# Shaping a nanobody interface with TLR5

The target is human Toll-like receptor 5 (TLR5).

Target sequence: YKYDAYLCFSSKDFTWVQNALLKHLDTQYSDQNRFNLCFEERDFVPGENRIANIQDAIWNSRKIVCLVSRHFLRDGWCLEAFSYAQGRCLSDLNSALIMVVVGSLSQYQLMKHQSIRGFVQKQQYLRWPEDLQDVGWFLHKLSQQI

Starting nanobody, numbered sequentially along the chain shown, as is the target: EVQLVESGGGLVQPGGSLRLSCAASGFTFSDYAMGWFRQAPGQEREFVALISWSGGSTDYSDSAKGRFTISRDNAKNTVYLQMNSLKPEDTGVYFCAAVSYIYDSSGTYDYWGQGTQVTVSS

Predicted complex (target, then binder):
């Protein structure tokens, strides 16, 4: 694989993703970090079809991390990417799709969205912590799943 | 339209108390962590306090710890800062801020208020 993980998130979440995840996980942000990550704002080919870029990112990455926020759930491209990544996971021995819920989304609210409902029903997701003191532990846990 | 409107600032003597309020509108208040920041003239804005969206977790700067209490009332879409034992160095403009997902206390916030002046002077 070209990448350890593709991070799929709404562009409205980019500042948070950069400060919370990329600075701690991505090797291009620091040589002390563990992972070669892919994300749209840096790694997509300008001028190419957005669907083609998403599909290439999914197939060229060992893991797909979907950062499911309210912005993610309101973005048709993010939901399409989630559905496409699920199709890849059905062809693999191990699940490559990691779902991370970000923000104050309840399980009831998540269940309203058909694209993610299977993961939500099985409790197959991580939740970004509400408590600041738990952020370090969460980053360790996410790193173990990648 | 998102609005954060601070109130309750004023002039107070050292050792006195003030309670700041920040009224929020234009977004789902209970989905956001809320923070208070302050800025003295010629200084950079500094973190004072943070409260999680449910109110279940709080964090304070070293200068605020033990003297200030952040709280929220999600039914009224309001966050508060109770400031006790005020000192002249607490003088500044106090800003309310909102963020959907916390990652550290000094991070980028999604929305900011215009500020309310607090002056601690004899």
């Amino acid at each position: 694989y070209k990448y350890d993980a593709y991070l799929c998130f709404s562009s409205k979440d980019f500042t948070w993703v950069q400060n919370a995840l990329l600075k701690h996980l991505d090797t291009q942000y620091s040589d002390q970090n563990r992972f070669n990550l892919c994300f749209e704002e840096r790694d997509f080919v300008p001028g190419e079809n957005r669907i083609a870029n998403i599909q290439d990112a999914i197939w060229n990455s060992r893991k797909i991390v979907c950062l499911v926020s309210r912005h993610f759930l309101r973005d048709g491209w993010c939901l399409e990417a989630f559905s496409y990544a699920q199709g890849r996971c059905l062809s693999d021995l191990n699940s490559a799709l990691i779902m991370v819920v970000v923000g104050s989304l309840s399980q009831y609210q998540l269940m309203k969205h058909q694209s993610i409902r299977g993961f939500v029903q099985k409790q197959q997701y991580l939740r970004w912590p509400e408590d600041l003191q738990d952020v370090g532990w969460f980053l360790h846990k996410l790193s173990q799943q990648i | 339209e998102v609005q954060l409107v601070e109130s309750g600032g004023g002039l107070v003597q050292p050792g006195g108390s003030l309670r700041l309020s920040c009224a929020a509108s234009g977004f789902t208040f209970s989905d956001y962590a809320m923070g208070w920041f302050r800025q003295a003239p010629g200084q950079e804005r500094e973190f004072v306090a943070l409260i999680s969206w449910s109110g279940g977790s709080t964090d304070y700067s070293d200068s605020a710890k033990g003297r200030f209490t952040i709280s929220r009332d999600n039914a009224k879409n309001t966050v508060y800062l109770q400031m006790n034992s005020l000192k002249p160095e607490d003088t500044g403009v106090y800003f309310c801020a909102a963020v959907s997902y916390i990652y550290d206390s000094s991070g980028t916030y999604d929305y900011w208020g215009q500020g309310t002046q607090v002056t601690v002077s004899s």

All structures here are modelled, and every statement about binding is a prediction drawn from them rather than a measurement.

## CDR3 position 100 and the CDR2 serines

The first design makes the change S100->Q in the binder's CDR3, and it ranks slightly higher than the start. The serine only grazes target G103, while the longer glutamine reaches toward target W16 and H71 without settling against either. Such light contacts do little to explain the gain. This design becomes the parent, the best so far, on which further changes are made.

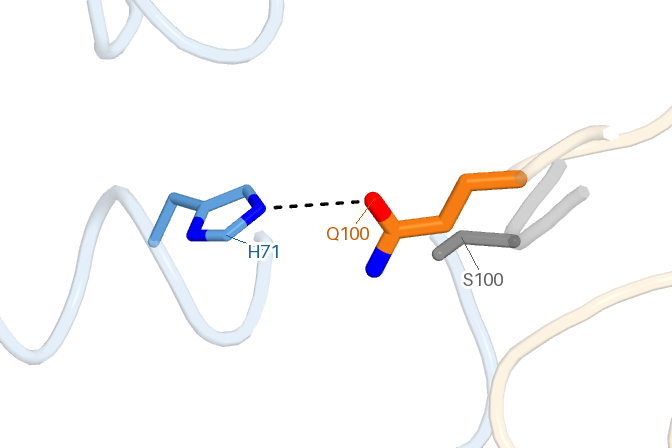
S100->Q beside target H71, with the old side chain in gray, the new one in orange and the target in blue. The close-ups each come from a single predicted structure, whose polar contacts are dashed; a bond that most other predictions lack is treated as absent in the text.

With A98->R + Q100->E, predicted affinity is lower. Binder E100 forms a salt bridge with target R70 and both hydrogen-bonds to and rests against H71, but its negative charge lies near target D13. Position 98 makes no lasting target contact as either residue. Elsewhere, binder S54 loses its backbone hydrogen bond to target E130, and binder Y101 lifts off D13. The bulky arginine may disturb the loops indirectly. Neither change is kept.

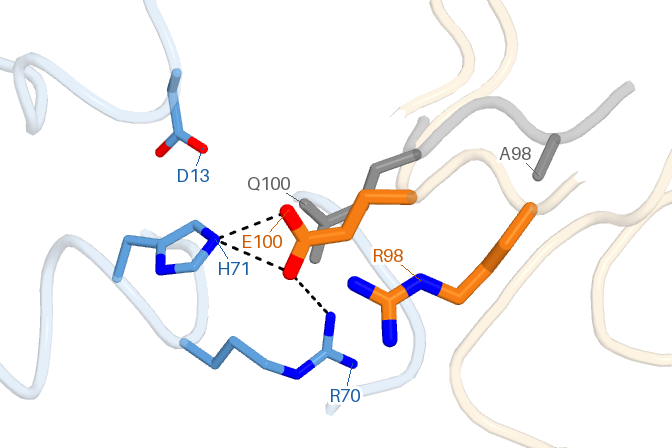
A98->R + Q100->E, with target D13, R70 and H71.

The next design, S57->R + Q100->E, leaves predicted binding essentially unchanged. In CDR2, S57 lies against target D131; arginine adds a salt bridge there and extends to target E130. Binder E100 again engages target R70 and H71 while sitting close to D13. The new charge pairs may only just repay that repulsion and the cost of shedding water. The parent stays.

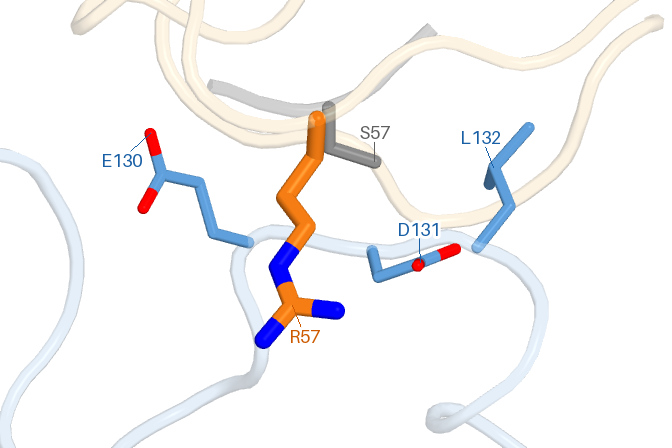
S57->R beside target E130, D131 and L132.

Computed binding goes down sharply with V99->P + Q100->E. Binder V99 has no persistent target contact, and the new design cannot be placed reliably on the target, so contacts offer no explanation. Proline restricts the backbone and removes an amide hydrogen, which could distort the base of CDR3. The design is set aside.

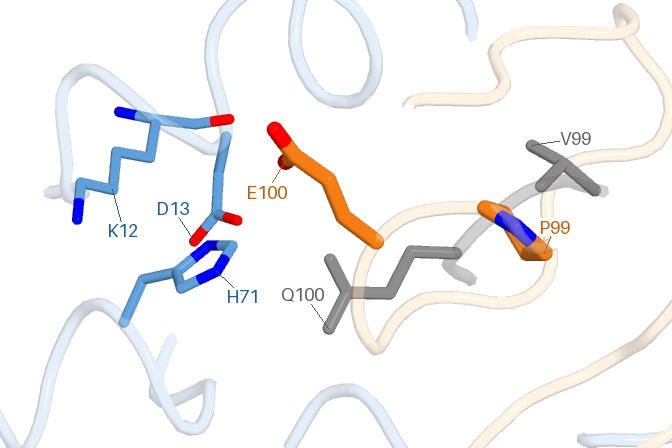
V99->P + Q100->E, with target K12, D13 and H71.

For S54->R + Q100->E, predicted affinity is higher. Binder R54 replaces the serine's hydrogen bonds to target E130 with a salt bridge. Where glutamine made only glancing contact, binder E100 pairs with target R70 and hydrogen-bonds to H71, still near D13. Each new charge meets an opposite one, although this comparison cannot divide the credit. Both changes enter the parent.

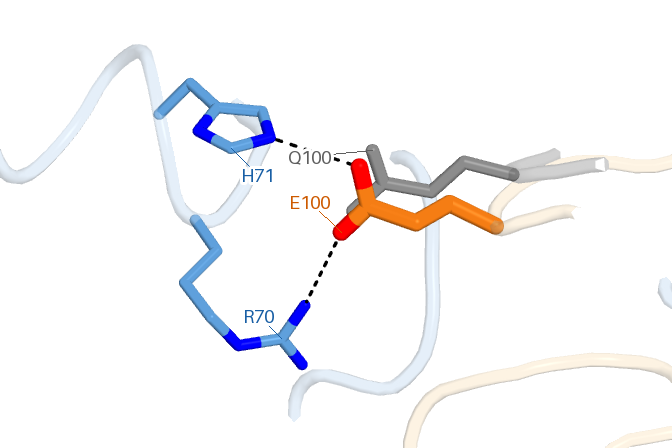
Q100->E beside target R70 and H71.

The design F27->R + R54->S ranks slightly higher and becomes the parent. Binder position 27, in CDR1, has no stable target contact before or after. The restored S54 trades the salt bridge for its earlier hydrogen bonds to target E130, while binder W53 loses its packing against target G103. Arginine at 54 thus appears dispensable, which suggests that E100 contributes to the preceding gain.

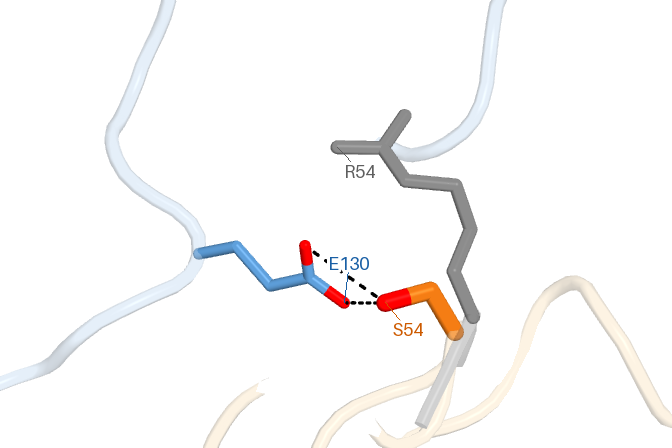
R54->S beside target E130.

## Around target D131 and L132

The single change I102->N is predicted to be severely damaging. In the parent, binder I102 lies against target L132 and makes a backbone hydrogen bond to target W128. With asparagine, no dependable binding arrangement emerges. The two side chains are similar in size, so the likely cause is the loss of a hydrophobic partner for the leucine. I102 is retained.

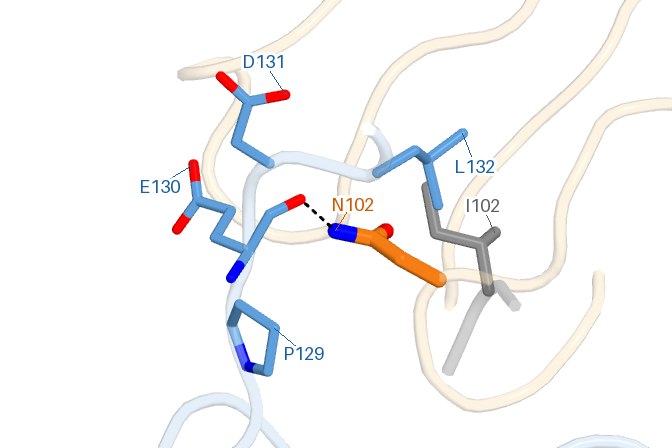
I102->N, with target P129, E130, D131 and L132.

Predicted binding is slightly improved by R27->F + D59->K. Binder position 27 still has no steady partner on the target, and position 59 only brushes target L132 as either aspartate or lysine. A positive charge might suit the acidic neighbourhood of target D131, but no salt bridge appears, and the contacts leave the gain unexplained. The new parent differs from the start only by K59 and E100.

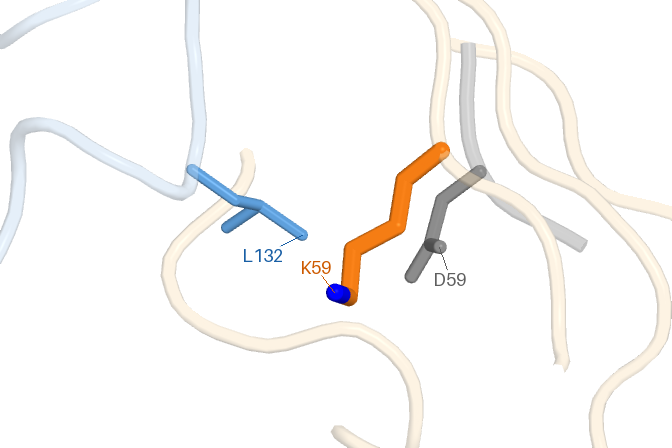
D59->K beside target L132.

S57->N is predicted to be tolerated, ranking about level with the parent. The binder's asparagine keeps the contact with target D131 and adds a hydrogen bond to it. Serine makes such a bond in the starting model, so the amide probably offers little that the hydroxyl cannot. S57 stays.

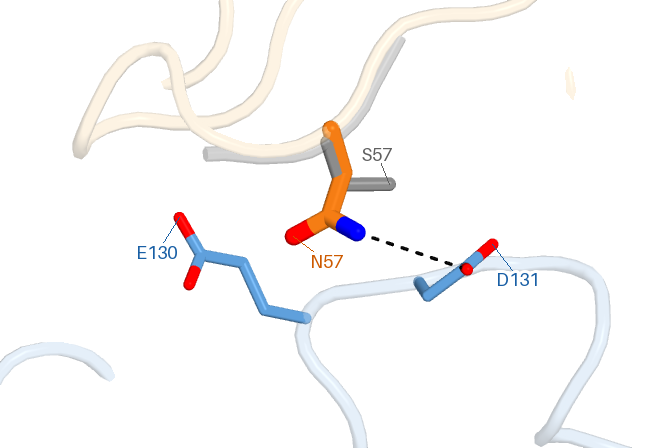
S57->N beside target E130 and D131.

## The CDR3 loop and position 59

The design K59->D + E100->D ranks far lower. Binder position 59 remains at the fringe of target L132. In this parent E100 hydrogen-bonds to target H71; the shorter aspartate loses that bond and instead lies against target R70 in a salt bridge. A negative charge at 100 therefore seems insufficient, and the reach of glutamate may matter, although the reversal at 59 could share the blame. The parent is unchanged.

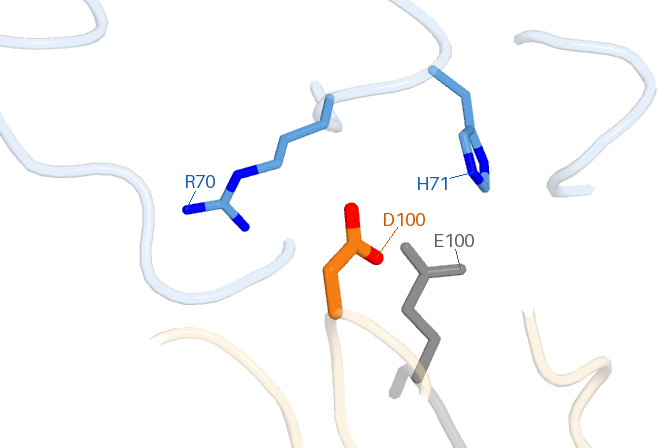
E100->D beside target R70 and H71.

With K59->D + Y103->L, predicted binding is greatly reduced. Binder Y103 spreads across target W16, N19 and A20, all on a helix. Leucine keeps W16 and A20 but loses N19, and a new contact between binder I102 and target E130 does not compensate. Position 59 still skims target L132. The helix plausibly prefers a broad ring with a polar tip to a smaller aliphatic group. Both changes are dropped.

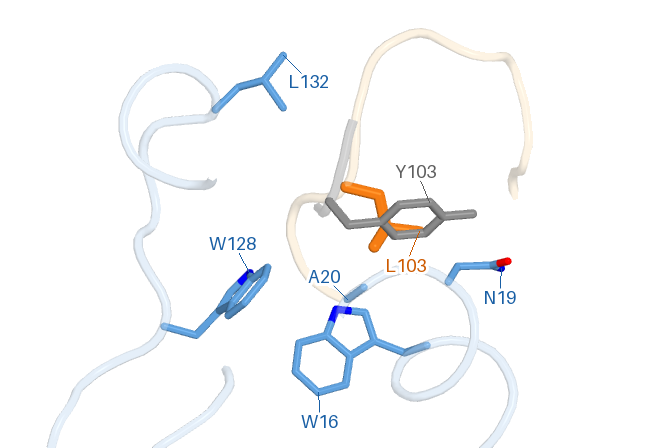
Y103->L, with target W16, N19, A20, W128 and L132.

Combining K59->D + D104->G sends computed binding steeply down. Both binder positions only graze target L132 in the parent, and the new complex is too uncertain for its contacts to be read. Glycine allows many backbone conformations and may loosen the loop that presents binder I102 and Y103. This design is not carried forward.

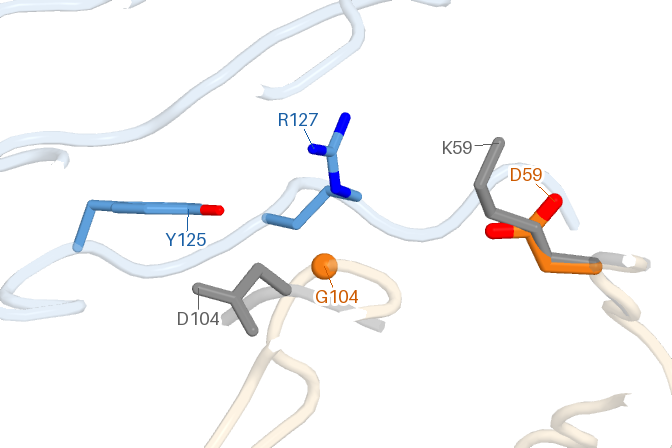
K59->D + D104->G, with the old binder laid onto the new pose and target Y125 and R127 drawn.

For K59->D + D104->P, predicted affinity is lower, though the drop is smaller than with glycine. Both new residues press against target L132, but binder D59 also approaches the like charge of target D131. Binder E100, Y101 and I102 gain packing against target H71, S69 and E130, respectively, while binder Y103 loses target W16. Proline may reshape the loop at the expense of a valuable aromatic contact. The parent keeps K59 and D104.

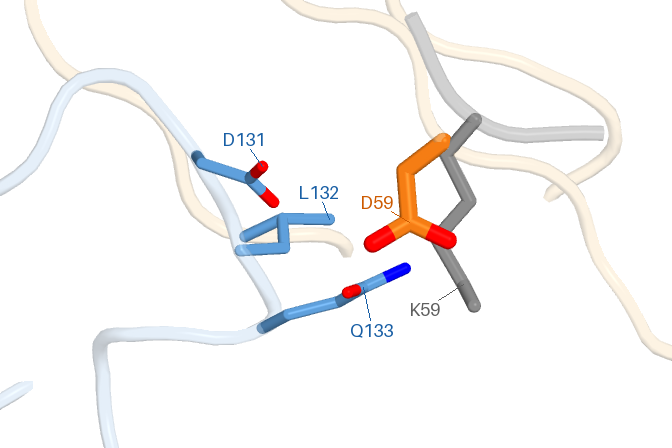
K59->D beside target D131, L132 and Q133.

Computed binding goes up slightly with K59->D + S105->A + S106->T, and all three changes pass into the parent. Binder positions 59 and 105 touch target L132 only lightly before and after, and 106 has no lasting contact, so the interface gives no clear reason for the gain. Because D59 is acceptable here, the preceding losses more likely stem mainly from the changes at 100, 103 and 104.

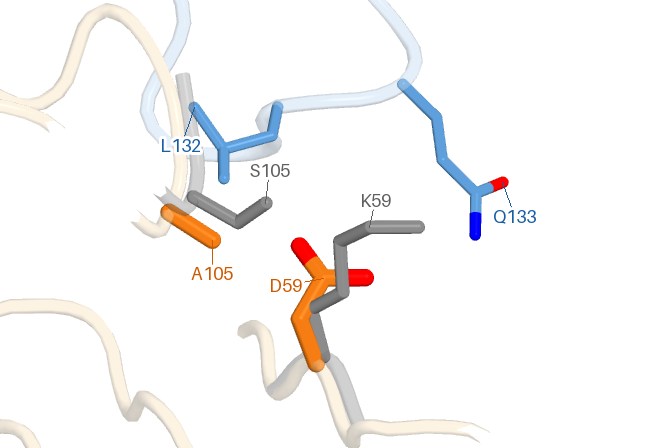
K59->D + S105->A, with target L132 and Q133.

## CDR1 and the flank of CDR3

With A33->Y + G35->A + G107->Q + T108->E, predicted binding is improved, and all four changes are kept. Binder A33 has no steady hold on the target, whereas tyrosine lies against target E130 and hydrogen-bonds to its backbone. The other three positions make no persistent target contact in either design.

Contacts also shift along CDR3. Binder Y101 gains packing against target S69 and a hydrogen bond to the backbone of R70, and binder I102 gains a backbone hydrogen bond to target W16. Hydrogen bonds from binder E100, Y101 and Y103 to target H71, D13 and N19, respectively, are lost. Y33 is the most direct explanation for the gain, but no design tests it alone.

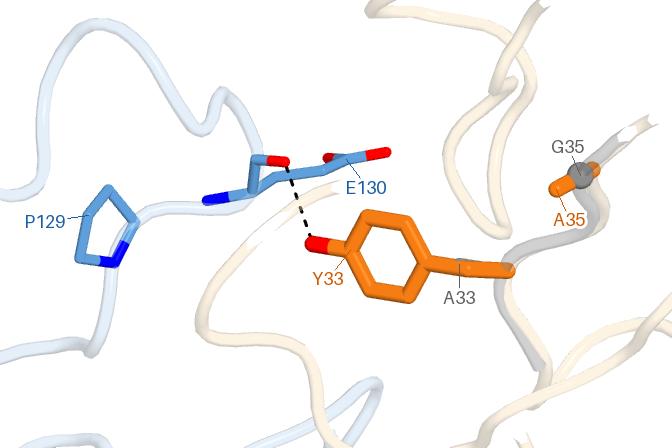
A33->Y + G35->A, with target P129 and E130.

## The whole interface

This last design is the best overall. It ranks far higher than the start, and its interface is modelled with confidence. It carries A33->Y + G35->A + S100->E + S105->A + S106->T + G107->Q + T108->E.

Final sequence: EVQLVESGGGLVQPGGSLRLSCAASGFTFSDYYMAWFRQAPGQEREFVALISWSGGSTDYSDSAKGRFTISRDNAKNTVYLQMNSLKPEDTGVYFCAAVEYIYDATQEYDYWGQGTQVTVSS

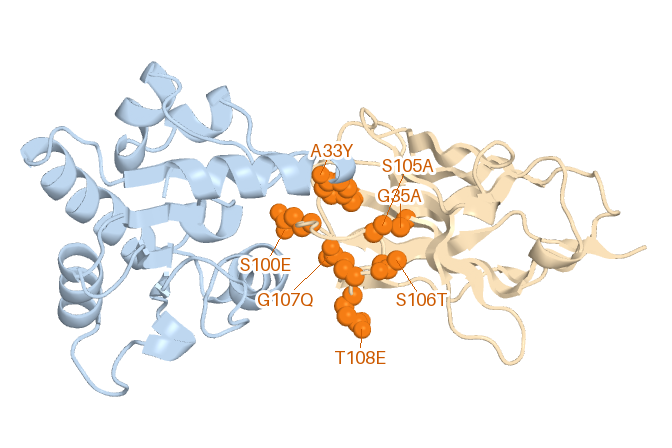
The final complex, with the target in pale blue, the binder in pale orange and side chains that differ from the start as orange spheres.

The predictions favor an aromatic and hydrophobic centre in CDR3. Binder Y101 covers target W16, S69, V102 and G103, binder I102 supplies a nonpolar partner for target L132, and binder Y103 spans the helix at target W16, N19 and A20. Beside this centre, the binder's acidic D31 and E100 pair with target R70, with glutamate apparently preferred to aspartate at 100.

At target E130 and D131, neutral hydrogen-bonding groups appear sufficient. Binder S52, S54 and S57 provide them, while the rings of Y33 and W53 lie against E130. Arginine at 54 or 57 forms a salt bridge but shows no clear predicted advantage of its own.

The predictions argue against a polar residue such as asparagine at binder position 102 and, from combined changes, against leucine at 103. They also caution against arginine at 98, proline at 99, and glycine or proline at 104. The original residues at these three positions hardly meet the target, yet they may hold CDR3 in the shape that its contacts require.